The target is multidrug resistance-associated protein 4-like from Diabrotica, possibly a single domain of it: MRFANFTLITIAHRLQTIMQTDKVLLMDNGYLVECDHPYRLILKRGKFYDLVQQTGDATAAHLEDMAYKHFTQHHS

The starting binder, a nanobody of 124 residues, is: EVQLVESGGGLVQPGGSLRLSCAASGFPFEISLMSWVRQAPGKGLEWIGRIEVDGSTYYNPSLESLVTISRDNSKNTLYLQMNSLRAEDTATYYCARTRVLGHGYDPVGQLDVWGQGTTVTVSS

Computed backbone of the complex, before any changes:
């Protein structure tokens, strides 16, 4: 899944689905800036982390939990 | 099942040192952030610090000179080294698994799994 300077509302709409994928590709001005499992991207505290954080504390915690569970189920 | 078990607490004289251990099981420790928190008798919870997956550490500024957090992923174990202990360091010490997100501005709010705690008493 890719992002290209989308608004935060559009990105939040899709984040629940994205947290259950193996790899997220984050694009900025045509350049690939982040590419990894959503949980690993959250751990890096980069742009994907910032986007998830902006959904608000309760939503962000839920999204992180989804990504963590997906990672642990598919990384073992 | 997810489990955190602290050990290493006890009675220590002022100026002494103590190392606490936290054994983790039931989750992939090596990709989890871990924290130490303490609670002195009759007081609220005080965040001590956390250790990231890459080993980077972040400390409560008031405690930074007294404590060192480390981890051994091969043993699924988190450590807290405390030096130059004082009476005010008497507390129950907890290890906890740390979320990255969803805490507001309160680091204790990031903690989703807690151990039972180990008690440290600093008394002359």
């Amino acid at each position: 899944m890719r992002f290209a300077n989308f608004t935060l509302i559009t990105i939040a709409h899709r984040l629940q689905t994205i947290m259950q994928t193996d790899k997220v590709l984050l694009m900025d001005n045509g350049y690939l800036v982040e590419c990894d499992h959503p949980y690993r991207l959250i751990l890096k505290r980069g742009k994907f982390y910032d986007l998830v954080q902006q959904t608000g504390d309760a939503t962000a915690a839920h999204l992180e939990d989804m990504a963590y569970k997906h990672f642990t189920q598919h990384h073992s | 099942e997810v489990q955190l078990v602290e050990s290493g607490g006890g009675l220590v004289q002022p100026g002494g040192s103590l190392r606490l251990s936290c054994a983790a099981s039931g989750f992939p420790f090596e990709i989890s952030l871990m924290s130490w928190v303490r609670q002195a008798p009759g007081k609220g919870l005080e965040w001590i610090g956390r250790i990231e997956v890459d080993g980077s550490t972040y400390y409560n500024p008031s405690l930074e000179s007294l404590v060192t957090i480390s981890r051994d992923n091969s043993k699924n174990t988190l450590y807290l080294q405390m030096n130059s202990l004082r009476a005010e360091d008497t507390a129950t010490y907890y290890c906890a698994r740390t979320r990255v997100l969803g805490h507001g501005y309160d680091p204790v709010g990031q903690l989703d799994v807690w151990g039972q705690g180990t008690t440290v008493t600093v008394s002359s």

The site is mostly helical. Target Tyr39, Ile42, Leu43, Tyr49 and Val52 offer nonpolar surface, with Arg45 on an intervening loop. A further stretch carries the acidic Asp57, Glu64 and Asp65, followed by Tyr68, Phe71 and Thr72. The binder sets CDR1 against target Tyr39, Tyr68 and Phe71, CDR2 against Leu43 and Arg45, and CDR3 around Tyr49 and Glu64.

Numbering runs sequentially along each chain and follows no antibody scheme. All structures and outcomes here are computed predictions, unverified by measurement. Each step mutates the parent, meaning the best design so far.

## Step 1: F27E, R50Q, G104Y

Binder Phe27 grazes target Tyr68, binder Arg50 lies near the like-charged target Arg45, and the binder's Gly104 backbone hydrogen-bonds to target Asp57. Against the parent in predicted binding, the advantage goes to the parent. The variant cannot be placed reliably on the target, so any relief of charge repulsion seems outweighed.

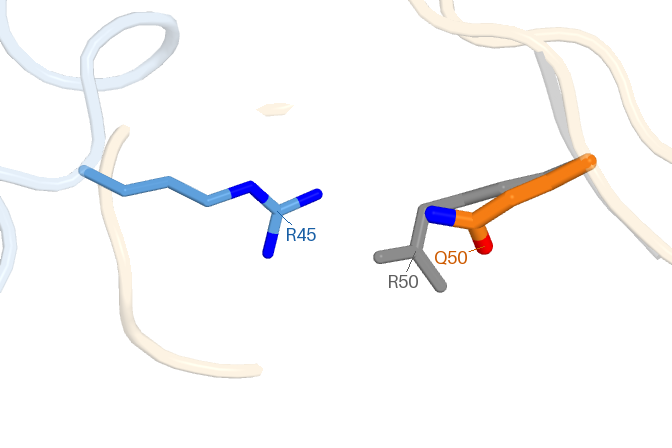
R50Q overlaid on the parent's pose near target Arg45, with the old side chain gray, the new one orange and the target's residues blue. The close-ups each come from a single predicted structure, whose polar contacts are dashed; a bond that most other predictions lack is treated as absent in the text.

## Step 2: V100T, G102R

Binder Val100 nestles against target Ile42, Arg45, Tyr49 and Glu64, while binder Gly102 skims target Gln53, Asp57 and Ala61. Once both mutations are introduced, predicted binding becomes far weaker. No dependable pose emerges; a hydroxyl in a largely nonpolar niche or crowding by arginine could be responsible.

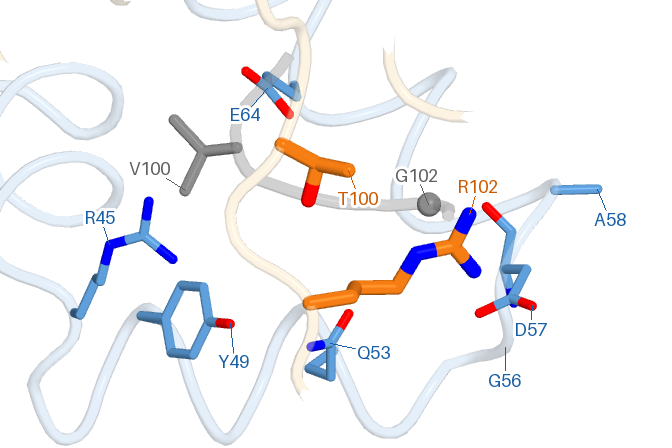
G102R and V100T overlaid on the parent's pose, with target Tyr49, Gln53, Asp57 and Glu64.

## Step 3: R50Q, L101I

Binder Arg50 neighbours target Arg45, and binder Leu101 fills a pocket of target Ile42, Tyr49, Val52, Gln53, Ala60 and Glu64. Predicted binding verdict: much worsened. The pose is uncertain. Isoleucine branches closer to the backbone and may fit the pocket poorly, though R50Q could contribute.

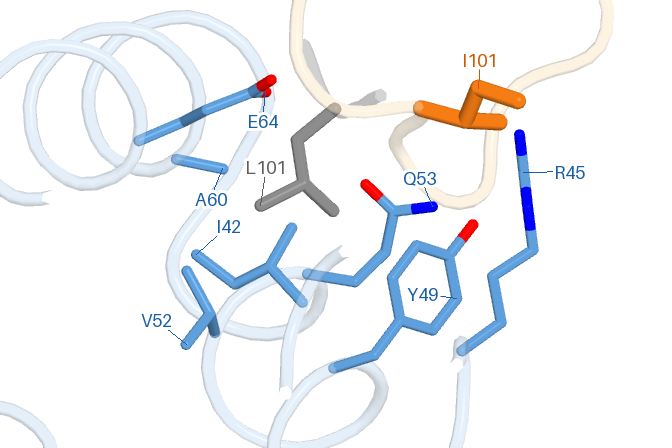
L101I overlaid on the parent's pose among target Ile42, Tyr49, Val52 and Ala60.

## Step 4: V100P, G109N

Besides packing, binder Val100 makes a backbone hydrogen bond to target Glu64; binder Gly109 has no lasting contact. Between this pair and the parent, modelled binding favors the parent. The variant's contacts are unresolved, but proline lacks an amide hydrogen and may disrupt that bond.

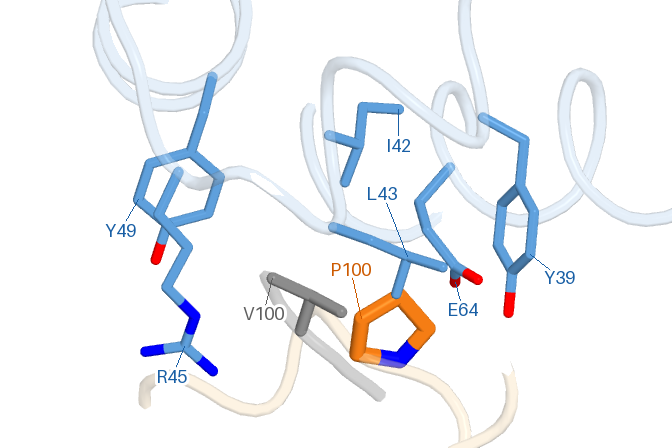
V100P with target Ile42, Arg45, Tyr49 and Glu64.

## Step 5: R99H

Binder Arg99 lies along target Ala61 and Glu64. With histidine in its place, the nanobody becomes a far weaker binder in the prediction. There is no trustworthy pose to inspect, but this acidic stretch plausibly prefers a long, positive side chain.

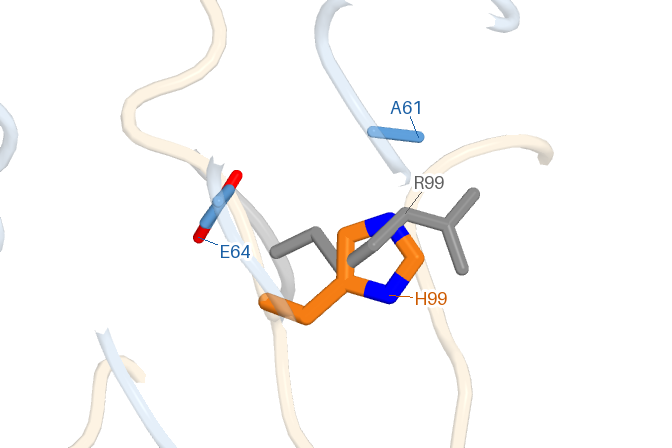
R99H overlaid on the parent's pose beside target Ala61 and Glu64.

## Step 6: E52Y, R99F

Binder Glu52 forms a salt bridge with target Arg45, and binder Arg99 rests on target Ala61 and Glu64. Computed binding verdict: sharply worsened. No clear pose results. Each mutation removes a charge that complements the target, so either could account for the loss.

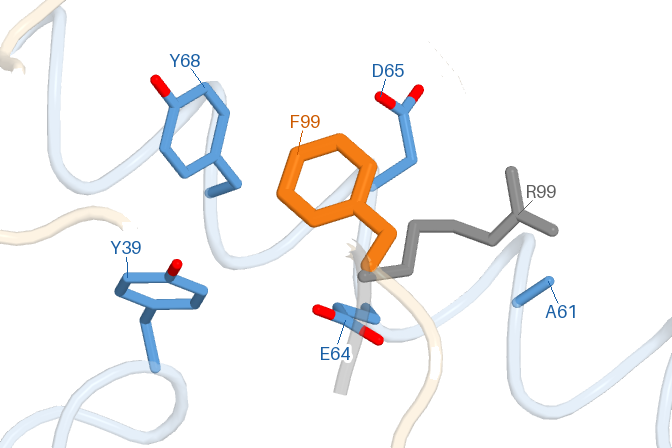
R99F overlaid on the parent's pose near target Ala61, Glu64, Asp65 and Tyr68.

## Step 7: H103R, G104Y

Binder His103 brushes target Asp57, to which binder Gly104 makes a backbone hydrogen bond. The pair versus the parent in predicted binding is roughly a tie, and the parent stays.

Binder Arg103 hydrogen-bonds to target Tyr49 but approaches the positive target Arg45. Binder Tyr104 finds no stable partner, while the binder's Gly102 backbone gains a bond to target Gln53. Gains and losses may simply cancel.

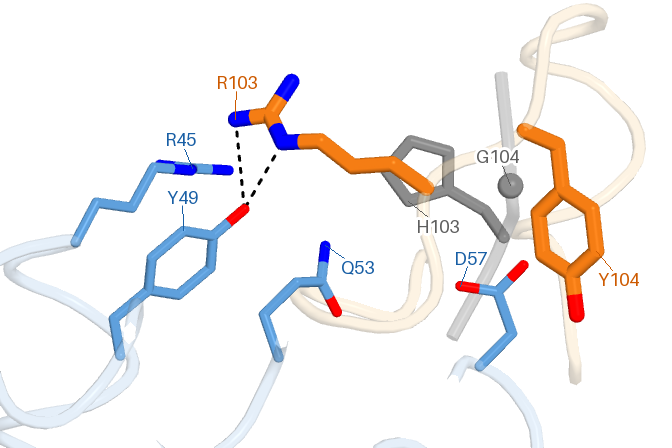
H103R and G104Y with target Arg45, Tyr49, Gln53 and Asp57.

## Step 8: S32I

Binder Ser32 hydrogen-bonds to target Tyr68. Once isoleucine is introduced, the binder is expected to hold more weakly. Its placement is uncertain, but the missing hydroxyl and added bulk are both likely costs.

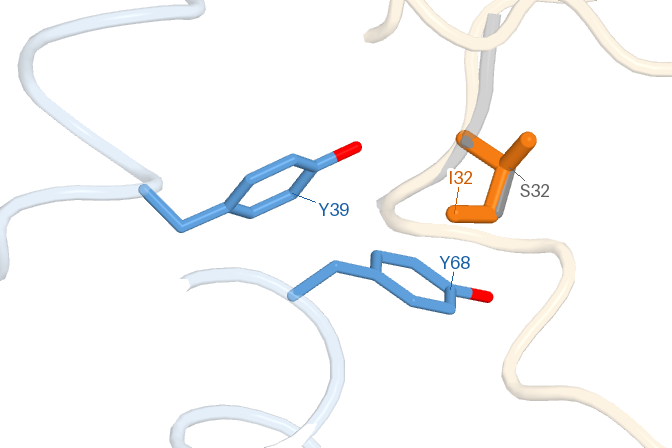
S32I overlaid on the parent's pose near target Tyr39 and Tyr68.

## Step 9: R50G, R99Y, G102A

Binder Arg50 is close to target Arg45, binder Arg99 meets target Ala61 and Glu64, and binder Gly102 skims target Gln53, Asp57 and Ala61. Modelled binding verdict: worsened. No reliable pose separates the three effects, although another loss with a ring at position 99 fits a preference for arginine.

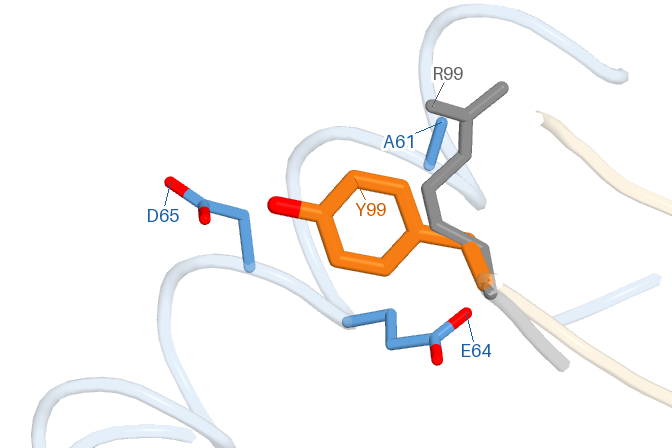
R99Y overlaid on the parent's pose beside target Ala61, Glu64 and Asp65.

## Step 10: S32A, G102N

Binder Ser32 bonds to target Tyr68, and binder Gly102 lies just within reach of target Gln53, Asp57 and Ala61. Set against this variant, the parent has a large advantage in predicted binding. The new contacts are unknown. Alanine cannot keep the side-chain hydrogen bond, and asparagine may crowd the CDR3 loop.

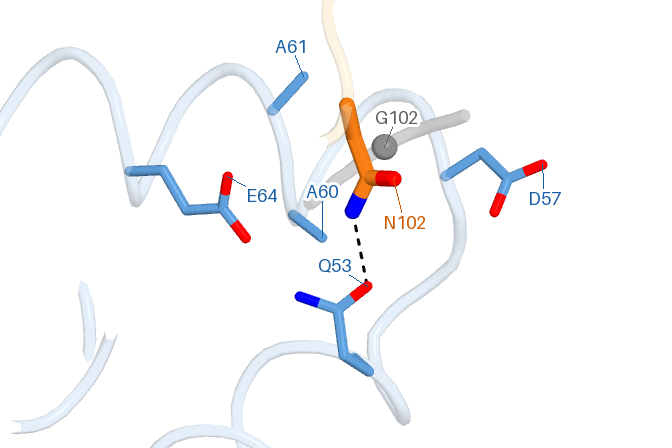
G102N with target Gln53, Asp57, Ala60 and Ala61.

## Step 11: L33G

Binder Leu33 makes only glancing contact with target Leu43 and Arg45. With glycine there, predicted binding becomes far weaker. No convincing pose forms, and such light contacts do not explain so large a loss. Leucine may support neighbouring loops, or glycine may leave CDR1 too flexible.

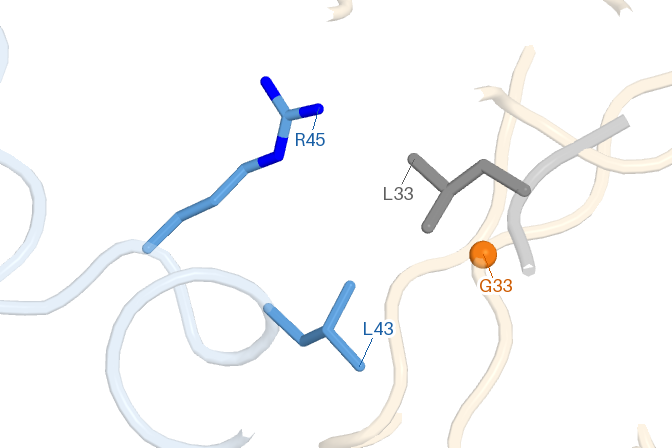
L33G beside target Leu43 and Arg45.

## Step 12: F27W

Binder Phe27 only grazes target Tyr68. Predicted binding verdict for tryptophan: worsened. The pose is unresolved and the contacts offer little explanation. Position 27 often helps shape CDR1, which a larger ring might distort.

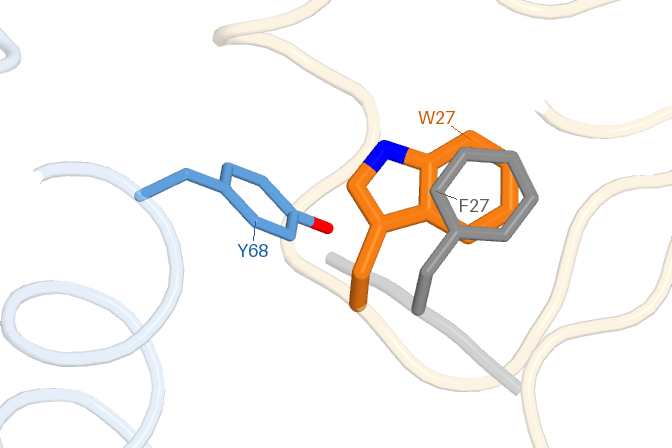
F27W near target Tyr68.

## Step 13: I31Y

Binder Ile31 sits against target Tyr39 and Phe71, with a backbone hydrogen bond to Tyr39. For I31Y versus the parent, the predicted binding advantage goes to the variant, which becomes the parent.

Binder Tyr31 keeps the backbone bond, lies against target Phe71 and Thr72, and hydrogen-bonds to the backbone of target His75. Its longer reach and polar tip probably suit this end of the helix. Elsewhere, binder His103 settles against target Asp57, and binder Arg97 loses its bond to target Tyr68.

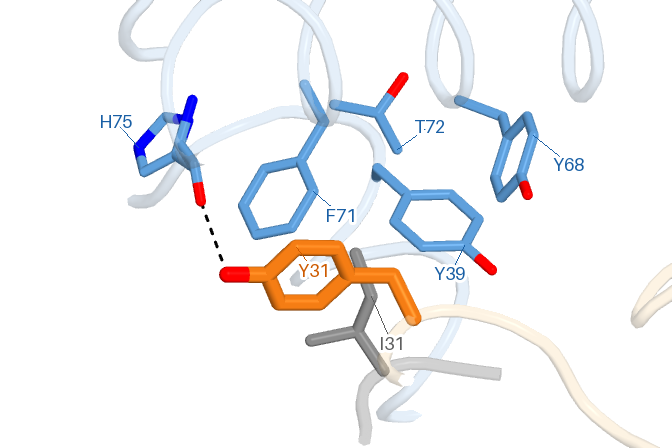
I31Y with target Tyr39, Phe71, Thr72 and His75.

## Step 14: T98V, H103K, Y105D

Binder His103 now packs against target Asp57 and hydrogen-bonds to it, whereas binder Thr98 and Tyr105 have no consistent target contact. Once all three change, the binder is modelled as weaker.

None of the new residues engages the target steadily. Binder Val100 gains a backbone bond to target Tyr49 but loses its packing against target Glu64. Losing the Asp57 contact may matter, as may adding a negative charge toward an acidic surface.

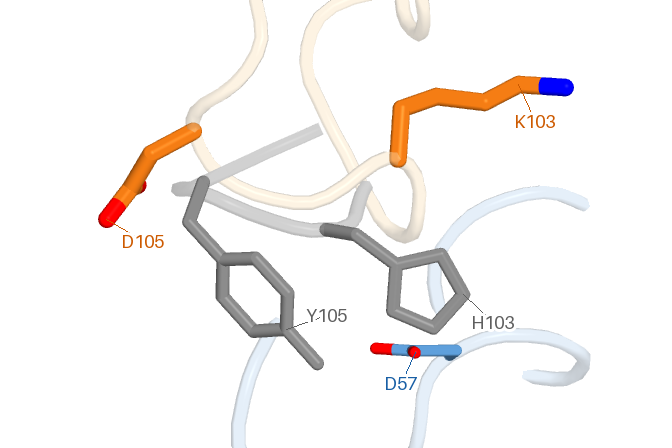
H103K and Y105D near target Asp57.

## Step 15: L33W, H103G

Binder Leu33 lightly meets target Tyr39, Leu43 and Arg45, and binder His103 holds target Asp57. Computed binding verdict: greatly worsened. Without a dependable pose, the cause could be the bulk of tryptophan, the loss of histidine's contacts or a looser CDR3.

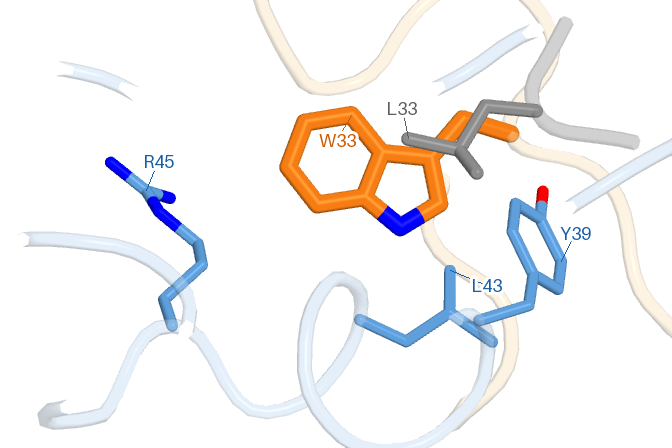
L33W with target Tyr39, Leu43 and Arg45.

## Step 16: P28A, G104R

Binder Pro28 rests on target Tyr68 and Thr72, while binder Gly104 has no stable contact in this parent. Against the parent, the variant has the advantage in predicted binding, and both mutations carry forward.

Binder Ala28 still meets target Thr72 and makes a backbone hydrogen bond to target Tyr68. Binder Arg104 forms a salt bridge with target Asp50 and lies along target Gln53. Either new polar contact could underlie the gain.

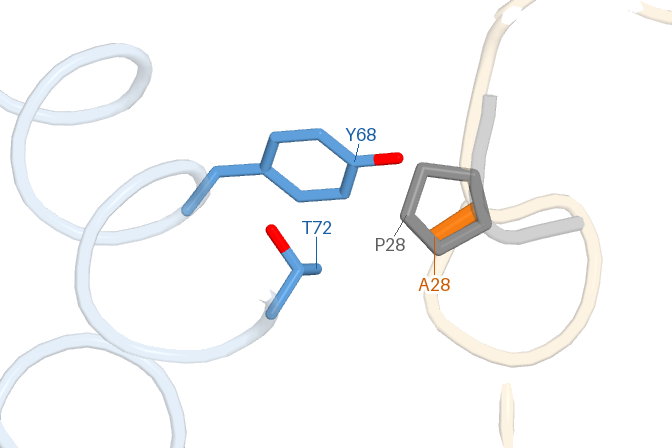
P28A beside target Tyr68 and Thr72.

## Step 17: F27I, A28P, S32T

All three binder positions meet target Tyr68: Phe27 faintly, Ala28 through a backbone bond and Ser32 through a hydrogen bond. Ala28 also touches target Thr72. With these mutations introduced, expected binding becomes weaker.

Binder Ile27 still grazes target Tyr68, binder Thr32 keeps the hydrogen bond, and binder Pro28 trades the backbone bond for packing. Binder Tyr31 loses contact with target Thr72. Threonine's extra methyl may nudge the loop, but its effect is not isolated.

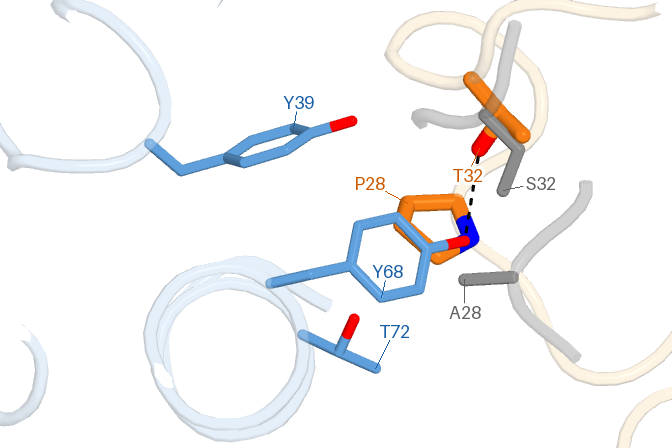
A28P and S32T with target Tyr39, Tyr68 and Thr72.

## Step 18: F27I, A28P, L33W

Binder Phe27 brushes target Tyr68, binder Ala28 engages target Tyr68 and Thr72, and binder Leu33 skims target Tyr39, Leu43 and Arg45. Predicted binding verdict: improved, making this variant the parent.

Binder Trp33 lies against target Arg45, and binder Pro28 covers target Tyr68, Phe71 and Thr72. Binder Arg97 gains salt bridges to target Glu64 and Asp65. Binder Tyr31 exchanges target Thr72 for Leu43, and binder His103 loses a backbone bond to target Asp57.

Step 17 shares F27I and A28P, so the difference lies in adding Trp33, keeping Ser32, or both. An indole ring is a plausible partner for arginine's flat, charged group. Tryptophan evidently can fit here, which suggests that the loss in step 15 comes from H103G or the different background.

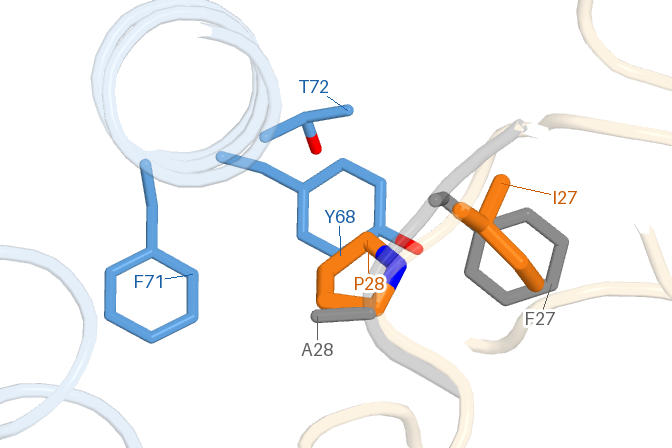
A28P and F27I near target Tyr68, Phe71 and Thr72, with the previous binder overlaid on the new pose.

## Step 19: I27V, Y31H, L101F

Binder Ile27 grazes target Tyr68 and Thr72, binder Tyr31 packs against target Leu43, Phe71 and His75, and binder Leu101 occupies the pocket around target Val52. Between this trio and the parent, modelled binding favors the parent by a wide margin.

Binder Val27 brushes only target Tyr68. Binder His31 keeps the backbone bond to target Tyr39 but packs against Phe71 alone. Binder Phe101 retains the pocket contacts and adds target Ala61, yet binder Ser32, Arg97 and Arg99 lose their links to target Tyr68, Asp65 and Ala61, respectively. A larger ring in the pocket may displace the binder, while a smaller one at position 31 may loosen CDR1.

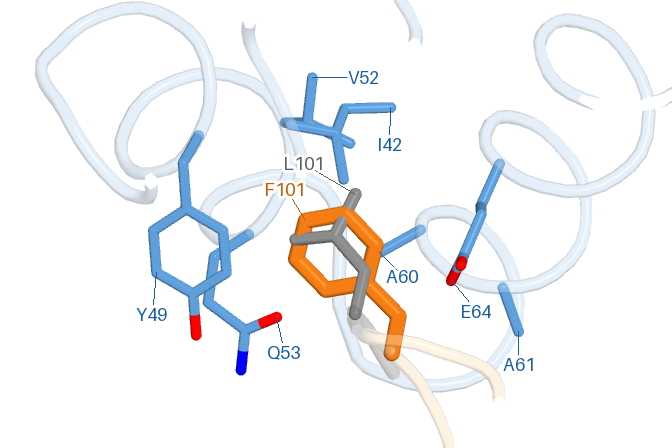
L101F among target Ile42, Tyr49, Val52, Ala60 and Ala61.

## The resulting design

The best design overall is the variant from step 18: EVQLVESGGGLVQPGGSLRLSCAASGIPFEYSWMSWVRQAPGKGLEWIGRIEVDGSTYYNPSLESLVTISRDNSKNTLYLQMNSLRAEDTATYYCARTRVLGHRYDPVGQLDVWGQGTTVTVSS

It carries F27I, I31Y, L33W and G104R, with position 28 back at proline. Its predicted binding is far better than that of the starting design, though confidence in the modelled interface is only moderate.

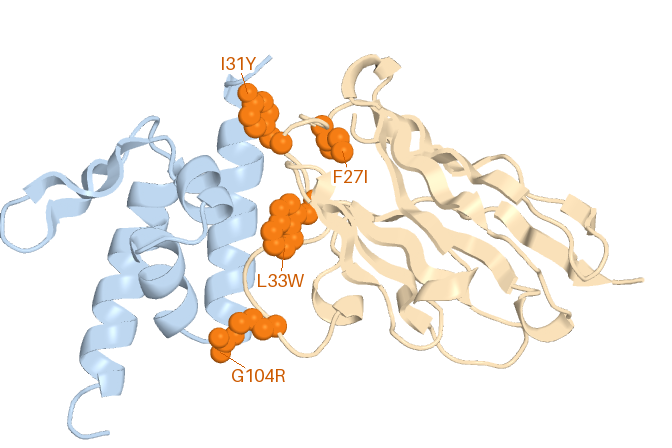
The whole final complex, with the target pale blue, the binder pale orange and the side chains that differ from the start as orange spheres.

## What this target wants

The predictions favor a CDR3 anchored by binder Val100 and Leu101, with aliphatic side chains against target Ile42 and Tyr49 and backbone bonds to target Glu64. Beside them, binder Arg97 and Arg99 supply long, positive side chains for target Glu64 and Asp65. The rest of that loop keeps glycine at 102, histidine at 103 against target Asp57, and arginine at 104 against target Gln53, although the salt bridge to target Asp50 does not appear in the final model.

In CDR1, they favor tyrosine at 31, the only gain traced to a single mutation, and serine at 32 for target Tyr68. Binder Pro28 packs along the same helix. Position 33 appears to need a substantial hydrophobic side chain, and in the best design binder Trp33 and Glu52 meet target Arg45 with a ring and an opposite charge.

The clearest changes to avoid are R99H, L33G, S32I and F27W, each of which weakens predicted binding alone. Replacing binder Glu52, Val100, Leu101 or Gly102 also fares badly, though only in combinations. The same holds for binder Arg50, so relieving its apparent repulsion with target Arg45 has no demonstrated benefit. Even lightly contacting positions deserve care, since they may hold the loops in shape.